The target was an AMP-binding enzyme C-terminal domain-containing protein from an amniote, possibly just one domain of it. Its site was a patch of helices and loops, mixing acidic, basic and hydrophobic side chains.

Here is the target sequence: SAAWKEPWAGPCAGAELSLCSPRYRIGPFEVESALIEHPAVAEAAVVSSPDPVRGEVVKAFIVVTPAFVSHDREKLTLELQQHVKKATAPYKYPRKVEFVQDLPKTVSGKIQRKVLKNKEWARV

The binder was an antibody Fv, which began like this: VH: QVQLQQSGPELVRPGASVKMSCKASGYDFTGFFIHWVKQRPGQALEWIGMIFPKYGVATLNQKFRGKATLNVDKSSNTAYMQLSSLTSEDSAVYYCARLLIHRSYWGQGTTLTVSS VL: DIQMTQSPASLSASVGETVTITCRASENIDYLVTWYQQKQGKSPQLLVYNAANLAEGVPSRFSGSGSGTQFSLKINSLQPEDFGGYFCQHHYNKIRTFGGGTKLEVK

Backbone model:
């Protein structure tokens, strides 16, 4: 499962993604679903990321589609954040966005979100 | 309020083409995909494809490549779908839709009848 | 392409009964499943999104569950207005594929 759950990052901690749901293992899929509904997004993975003010925030890792590889990254970040706000509740958007060439995957092709999350939190 | 108003029913002959429309109101038309869906009488829904009006970027179901063409007119907030080389298999109700994660908005459907 | 196999195709039940409709995806699609209700002659209406979340206004007698490749829609204590068509749909990798549908009829 791609469910996202941590005790200190539980549904109510940080409050960036309505993570207060008892169904926390289904976690941030609403944000990922909203991101892939934009033509610039080929793949997306959403994890928690440390934040000095909020404790943690939502971070999205985005693989862009070929048509958007030359677009200004700052403007694209803002556009994607606004898109997610319009597609979900306003507080359910990624505060951090990183554009990557690819996402880590299993041999069967499933995205390994835990690898991304572990790297994010190892930097703390 | 979000509305998707589709064009009226069409009766056409085999081999012809038809172009149907979906006029959107009540939201930022350019910022969301418009989807097109086919439903033959008593049959399942089939996803035809989608178009993102801001950039005119379309994705089609492989089954409909060469059959369907998706376009938009941003100045009139209207999406269009053209179906070519019509056969009786194309007789169906066609819906346009704005599909969000937690909500969906559907047009009323356009009935296409292909008859000799 | 990822196929959605929905079962049963037809289901007869009485008011007050509990029914379950299932969908199986040919590949792992995480929780990216939506359930729609469709009354005859009408546009589809959203019931459940992301496998388990009820859409606004949907009665709590509806529930969705599942992840990966197996998904279910359960309707507790059927009401007269619940008879009609039901469809699952995935939206994995920007592609949308509907299941074959289930016609829920009064017994």
């Amino acid at each position: 499962s791609a469910a996202w759950k941590e005790p200190w990052a539980g549904p109510c901690a940080g409050a960036e993604l309505s993570l207060c749901s008892p169904r926390y293992r289904i976690g941030p899929f609403e944000v990922e679903s909203a991101l892939i509904e934009h033509p610039a997004v080929a793949e997306a993975a959403v994890v928690s990321s440390p934040d000095p003010v909020r404790g943690e925030v939502v971070k999205a890792f985005i693989v862009v589609t070929p048509a958007f590889v030359s677009h200004d990254r700052e403007k694209l970040t803002l556009e994607l954040q606004q898109h997610v706000k319009k597609a979900t509740a306003p507080y359910k958007y990624p505060r951090k966005v990183e554009f990557v060439q690819d996402l880590p995957k299993t041999v069967s092709g499933k995205i390994q979100r835990k690898v991304l999350k572990n790297k994010e939190w190892a930097r703390v | 309020q979000v509305q998707l108003q589709q064009s009226g029913p069409e009766l056409v002959r085999p081999g012809a083409s038809v172009k149907m429309s979906c006029k959107a109101s009540g939201y930022d038309f350019t910022g969301f995909f418009i989807h097109w869906v086919k439903q033959r009488p008593g049959q399942a829904l089939e996803w035809i494809g989608m178009i993102f009006p801001k950039y005119g970027v379309a994705t089609l179901n492989q089954k409909f490549r060469g059959k369907a063409t998706l376009n938009v007119d941003k100045s009139s907030n209207t999406a269009y779908m053209q179906l070519s080389s019509l056969t009786s298999e194309d007789s169906a109700v066609y819906y346009c839709a704005r599909l969000l994660i937690h909500r969906s908005y559907w047009g009323q459907g356009t009935t296409l009848t292909v008859s000799s | 392409d990822i196929q959605m196999t929905q079962s049963p195709a037809s289901l007869s039940a009485s008011v007050g009964e509990t029914v379950t409709i299932t969908c199986r995806a040919s590949e792992n699609i995480d929780y990216l499943v939506t359930w729609y209700q469709q009354k005859q002659g009408k546009s589809p209406q959203l019931l459940v999104y992301n496998a388990a979340n009820l859409a606004e206004g949907v009665p709590s007698r509806f529930s969705g569950s599942g992840s990966g490749t197996q998904f279910s829609l359960k309707i507790n204590s059927l009401q007269p207005e619940d008879f009609g068509g039901y469809f699952c749909q995935h939206h994995y990798n920007k592609i949308r594929t509907f299941g074959g549908g289930t016609k829920l009829e009064v017994k």

Every structure and binding effect here was computed, and would need experiments to confirm it. Numbering runs sequentially along each chain, not by an antibody scheme. Binder residues are marked heavy or light, and the rest belong to the target. Each variant was made from, and compared with, the best design so far, which I'll call the template.

We begin with heavy p.Val57Ile, in CDR-H2, whose predicted interface was better than that of the starting design. Valine had only grazed the target's Pro39, whereas isoleucine rested against both Pro39 and Phe68. Heavy Ile101 also gained contact with Glu30. The extra carbon probably let the side chain reach across a small hydrophobic patch. This variant became the template.

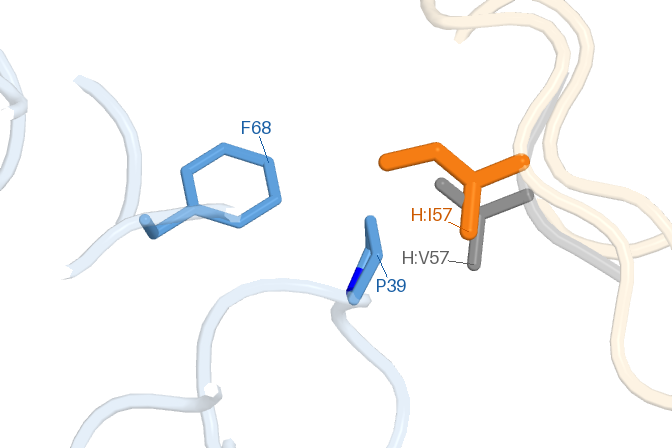
Heavy p.Val57Ile is shown beside Pro39 and Phe68, with the old side chain gray, the new one orange and target residues blue. Throughout, dashed lines are the polar contacts of just the one model drawn; a bond that most other predictions lack is treated as absent in the text.

Light p.Asp30Tyr, in CDR-L1, pushed predicted binding downward. Aspartate had formed a salt bridge with Arg113, while tyrosine leaned on Phe29 instead. The binder shifted, and light Tyr31 lost a hydrogen bond to Glu32. Aromatic packing apparently could not replace the charge pair, so the template stayed.

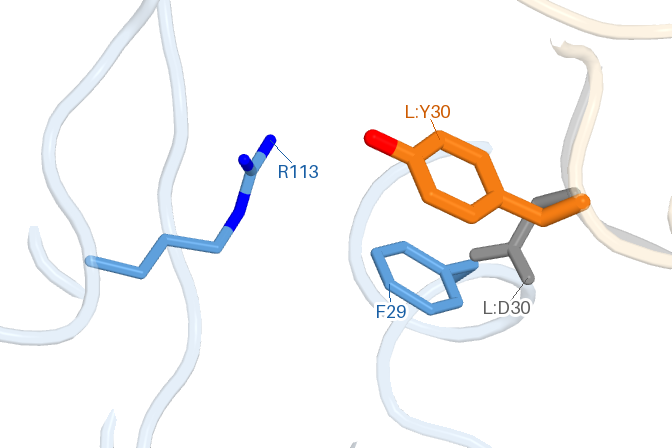
Light p.Asp30Tyr is shown with Phe29 and Arg113, the old binder overlaid on the new pose.

For heavy p.Phe32Tyr, in CDR-H1, binding was expected to fall. Phenylalanine had lain against Lys86 and Ala87, but tyrosine hardly reached Lys86, and neighbouring heavy Phe33 lost His38. The only chemical difference was a hydroxyl, which this spot seemed to accommodate poorly. The swap was dropped.

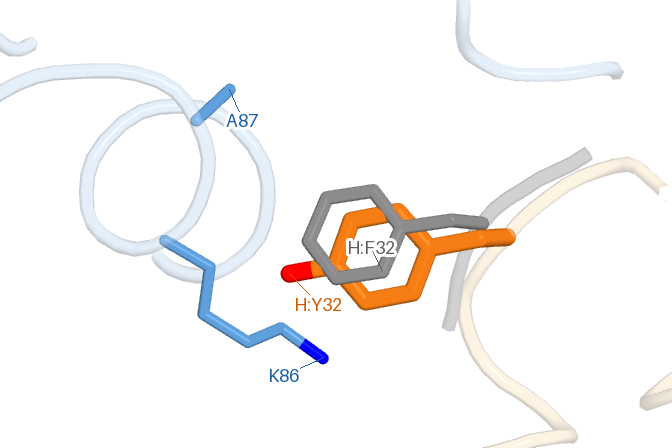
Heavy p.Phe32Tyr is shown beside Lys86 and Ala87.

So here's the deal with heavy p.Ile101Lys, in CDR-H3: it was predicted to bind far worse. Isoleucine had packed against Glu30 and Ser33, whereas lysine hydrogen-bonded to the Glu30 backbone. The binder moved, separating light Asp30 from Arg113. Despite the glutamates nearby, lysine found no salt bridge, and may simply have been too long. It was not kept.

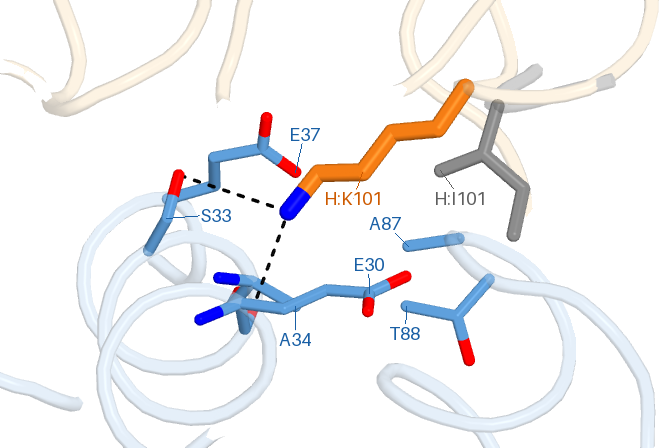
Heavy p.Ile101Lys is shown near Glu30, Ser33 and Glu37, the old binder overlaid on the new pose.

The computed effect of light p.Tyr31Asn, in CDR-L1, was a large reduction in binding. Tyrosine had done two jobs, setting its ring against Phe29 and hydrogen-bonding to Glu32. Asparagine, presumably too short for either, made no lasting contact, and the adjacent bridge from light Asp30 to Arg113 disappeared too. Tyrosine stayed.

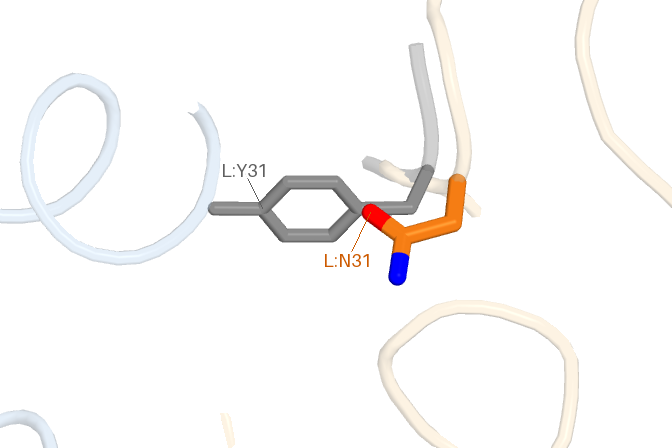
Light p.Tyr31Asn is shown with the old binder overlaid on the new pose and no target residue near enough to draw.

With light p.Arg96Lys, in CDR-L3, the binder was expected to bind much less tightly. Lysine preserved arginine's salt bridge to Glu37 and even packed against that residue. But the pose changed, costing heavy Phe32 its contact with Ala87 and light Asp30 its bridge to Arg113. Arginine's reach and shape may have helped position the whole Fv, and it remained in the template.

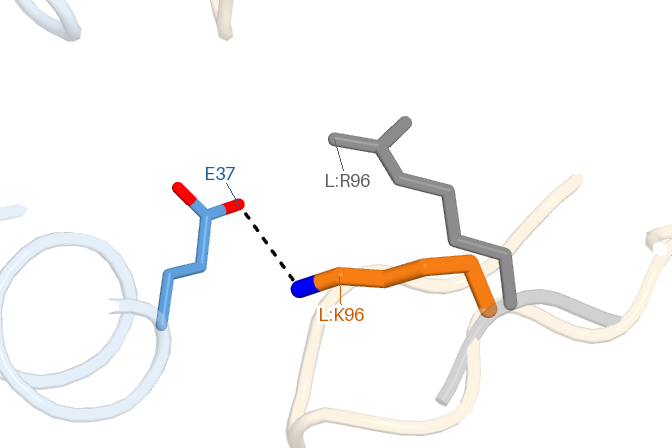
Light p.Arg96Lys is shown with Glu37, the old binder overlaid on the new pose.

The modelled interface for heavy p.Ile101Thr was better than the template's. Where isoleucine had touched Glu30 and Ser33, threonine gave up Glu30, stayed against Ser33 and added a hydrogen bond to it. A compact, branched side chain with a hydroxyl seemed to suit this polar stretch better than either isoleucine or the long lysine. The swap was carried forward alongside heavy Ile57.

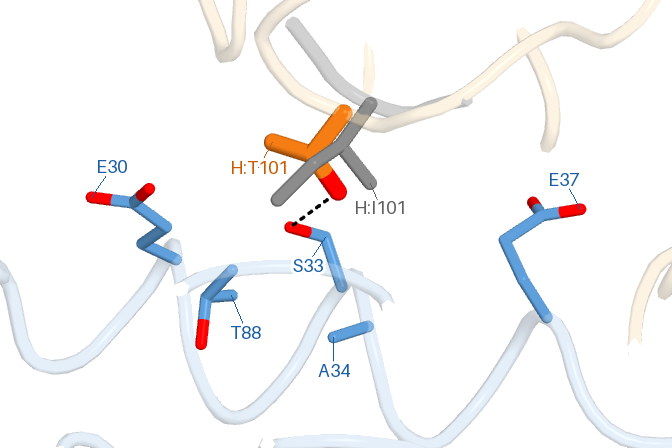
Heavy p.Ile101Thr is shown among Glu30, Ser33, Ala34, Glu37 and Thr88.

Heavy p.Phe32Ile pushed predicted binding sharply downward. In this template the phenylalanine ring spanned His83, Lys86 and Ala87, while isoleucine merely brushed Lys86. Being hydrophobic was apparently not enough, since a branched chain could not cover the helix as a flat ring did. The template was unchanged.

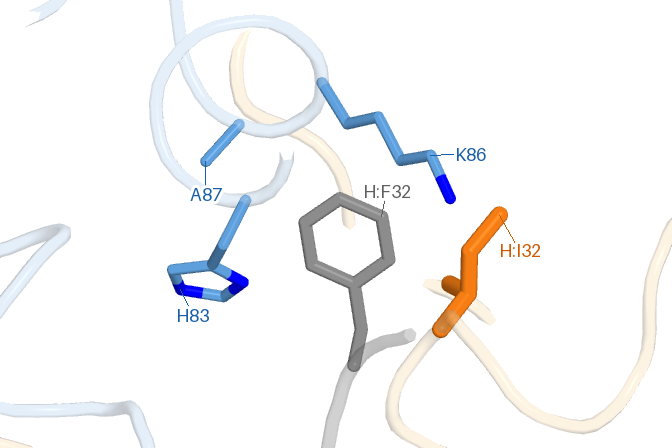
Heavy p.Phe32Ile is shown beside His83, Lys86 and Ala87.

For light p.His91Arg, in CDR-L3, binding was expected to hold about level. Histidine had made only glancing contact with Ser33, Ile36 and Glu37. Arginine packed against Ser33 and Glu37, hydrogen-bonded to the Ser33 backbone and formed a salt bridge with Glu37. Perhaps those gains were offset by crowding another positive charge around a glutamate already paired with light Arg96. The swap was not adopted.

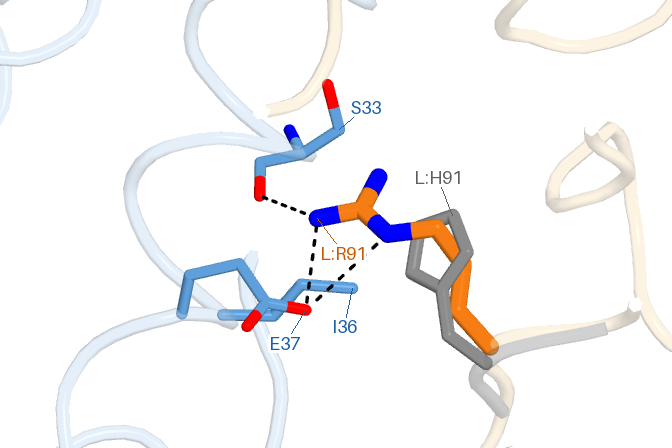
Light p.His91Arg is shown with Ser33, Ile36 and Glu37.

Then heavy p.Phe32Tyr returned, now on the template carrying heavy Thr101, and it was predicted to bind far worse. Of phenylalanine's partners, tyrosine kept Lys86 but lost His83 and Ala87. The binder shifted, breaking the heavy Thr101 bond to Ser33 and the light Asp30 bridge to Arg113. Again the added hydroxyl seemed a poor fit, and phenylalanine stayed.

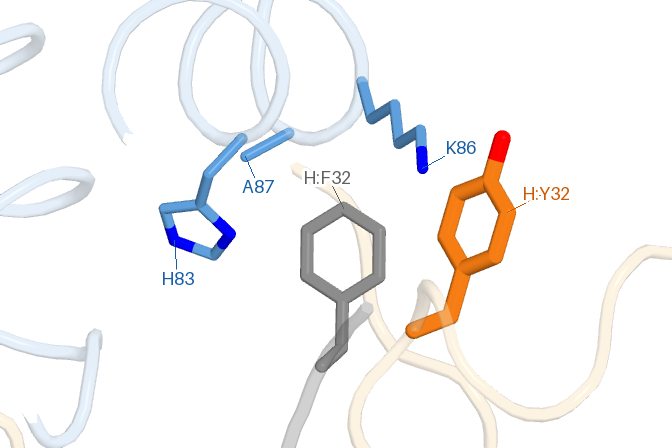
Heavy p.Phe32Tyr is shown with His83, Lys86 and Ala87.

Judged against the template, the computed effect of heavy p.Phe33Arg, in CDR-H1, was a steep reduction in binding. The ring had covered Glu37, His38 and Pro39. Arginine touched only Glu37, forming a salt bridge, and heavy Thr101 lost its bond to Ser33. The new charge pair was probably a poor trade for broad packing. This swap was discarded.

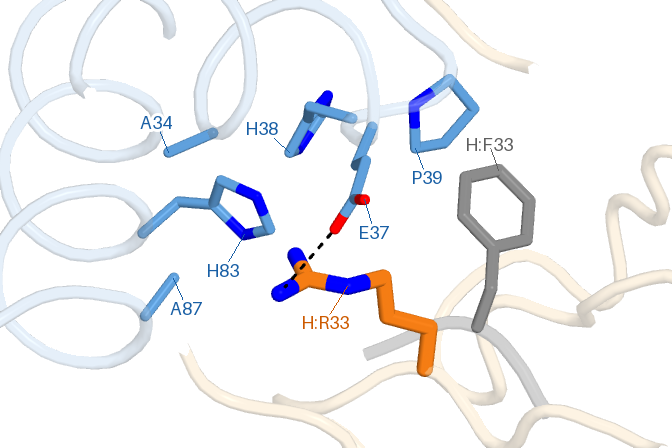
Heavy p.Phe33Arg is shown near Glu37, His38, Pro39 and His83.

With light p.Asp30Asn, the binder was expected to bind much less tightly. The bridge to Arg113 gave way to contact with Phe29, and the binder moved, pulling heavy Phe32 off His83 and Ala87. Asparagine is nearly aspartate's shape but neutral, so, taken with the tyrosine variant, this suggested that the negative charge mattered. Aspartate was retained.

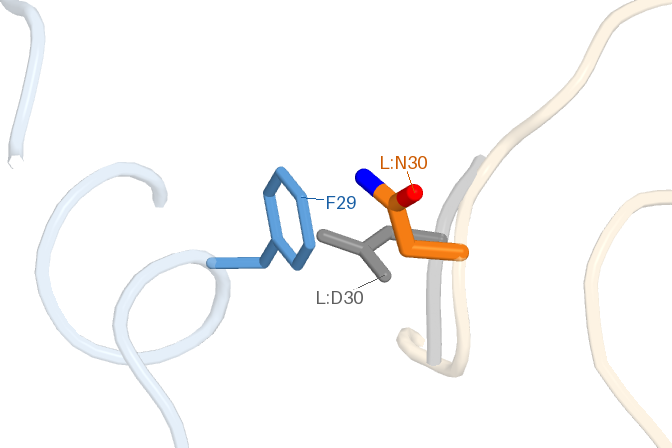
Light p.Asp30Asn is shown with Phe29, the old binder overlaid on the new pose.

The predicted interface for light p.Lys94Glu, in CDR-L3, was far worse than the template's. Lysine had hydrogen-bonded to the backbone of Ile36, His38 and Val41, while glutamate found no stable partner. Backbone carbonyl oxygens welcome a positive hydrogen-bond donor, and would likely repel a carboxylate. Lysine stayed.

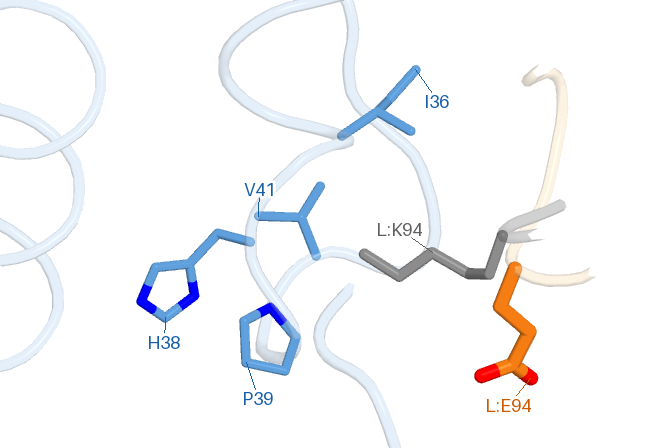
Light p.Lys94Glu is shown with Ile36, His38, Pro39 and Val41.

Basically, heavy p.Tyr55Leu, in CDR-H2, drove modelled binding a long way down. Tyrosine had rested on Phe68 and Glu79 and hydrogen-bonded to the latter. Leucine kept only Phe68, and heavy Ile57 slipped off Pro39. This mixed surface seemed to need both a ring and a polar tip, so the template stood.

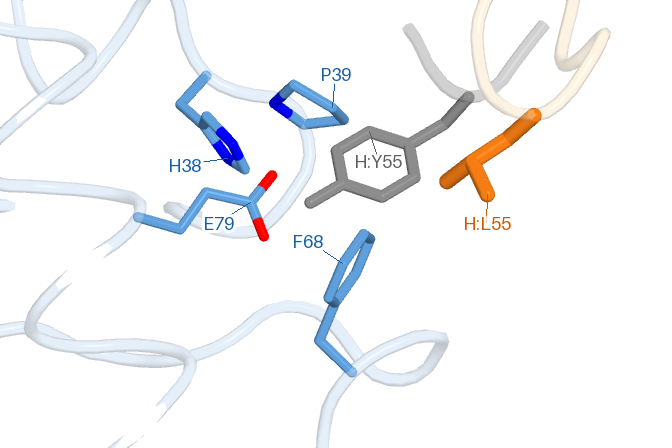
Heavy p.Tyr55Leu is shown with His38, Pro39, Phe68 and Glu79.

For heavy p.Lys54Ile, next door in CDR-H2, binding was expected to fall. Lysine's salt bridge to Glu79 vanished, and isoleucine made no persistent contact. Heavy Thr101 gained a bond to the Ala34 backbone and light Tyr49 met Glu30, but these apparently did not compensate. The swap was left behind.

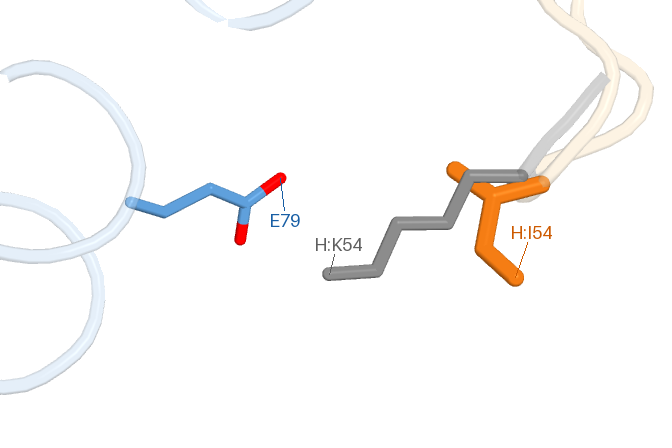
Heavy p.Lys54Ile is shown beside Glu79.

As for the heavy p.Phe32Ala variant, it was predicted to bind worse. Alanine held none of the ring's contacts with His83, Lys86 and Ala87, and heavy Phe33 and heavy Ile57 also lost some packing. That fitted a need for the ring, although the contacts did not explain why alanine cost less than isoleucine. Phenylalanine was kept.

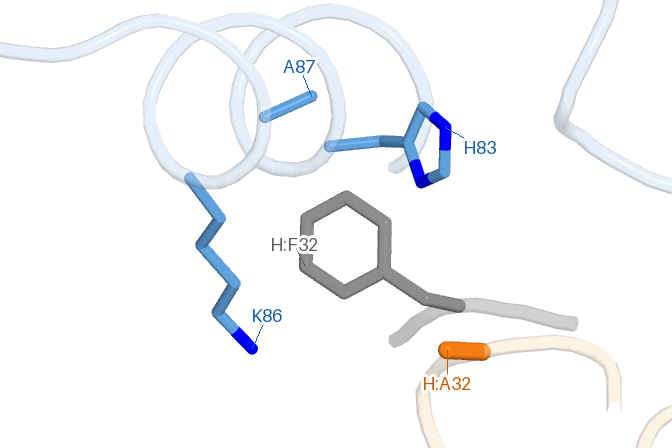
Heavy p.Phe32Ala is shown beside His83, Lys86 and Ala87.

The computed effect of light p.Ala52Leu, in CDR-L2, was roughly neutral. Neither alanine nor leucine engaged the target consistently, so the added bulk presumably had nothing to grip. The template did not change.

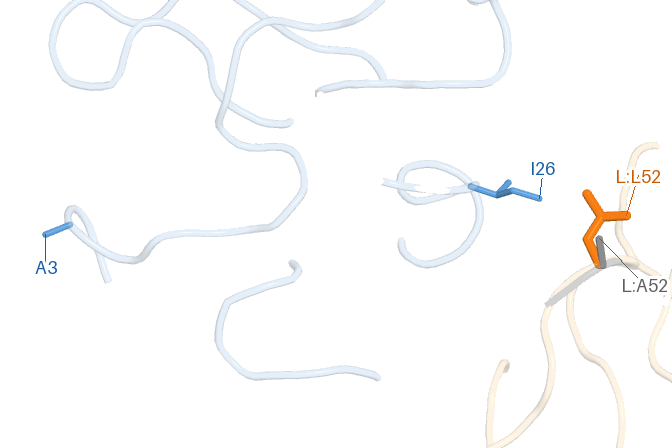
Light p.Ala52Leu is shown with the target's Ala3 and Ile26.

The best design overall therefore carried heavy p.Val57Ile and heavy p.Ile101Thr. It was predicted to bind far better than the start, and its interface was modelled with confidence.

Here is its sequence: VH: QVQLQQSGPELVRPGASVKMSCKASGYDFTGFFIHWVKQRPGQALEWIGMIFPKYGIATLNQKFRGKATLNVDKSSNTAYMQLSSLTSEDSAVYYCARLLTHRSYWGQGTTLTVSS VL: DIQMTQSPASLSASVGETVTITCRASENIDYLVTWYQQKQGKSPQLLVYNAANLAEGVPSRFSGSGSGTQFSLKINSLQPEDFGGYFCQHHYNKIRTFGGGTKLEVK

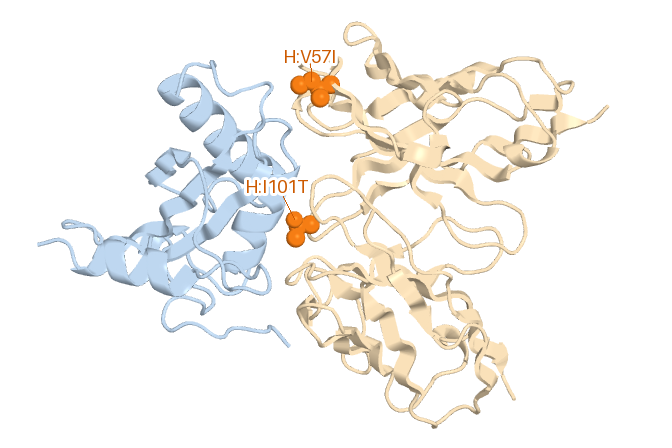
The whole final complex is shown with the target pale blue, the binder pale orange and the changed side chains as orange spheres.

So what did this target want? On the heavy chain, the predictions favored phenylalanine at position 32, against His83, Lys86 and Ala87, and at 33, across Glu37, His38 and Pro39. They favored heavy Lys54 and heavy Tyr55 around Glu79, a hydrophobic heavy Ile57 reaching Pro39 and Phe68, and a small, hydroxyl-bearing heavy Thr101 at Ser33.

From the other chain, they favored acidic light Asp30 opposite Arg113, aromatic light Tyr31 for Phe29 and Glu32, light Lys94 donating to the backbone around His38, and light Arg96 paired with Glu37.

They argued against neutralizing or reversing those charges, replacing the rings, or putting a long, charged side chain at heavy 101. Even close substitutes, tyrosine at heavy 32 and lysine at light 96, were predicted to be costly, and extra salt bridges to Glu37 brought no predicted gain. What the predictions rewarded were small adjustments of fit that left the main anchors in place.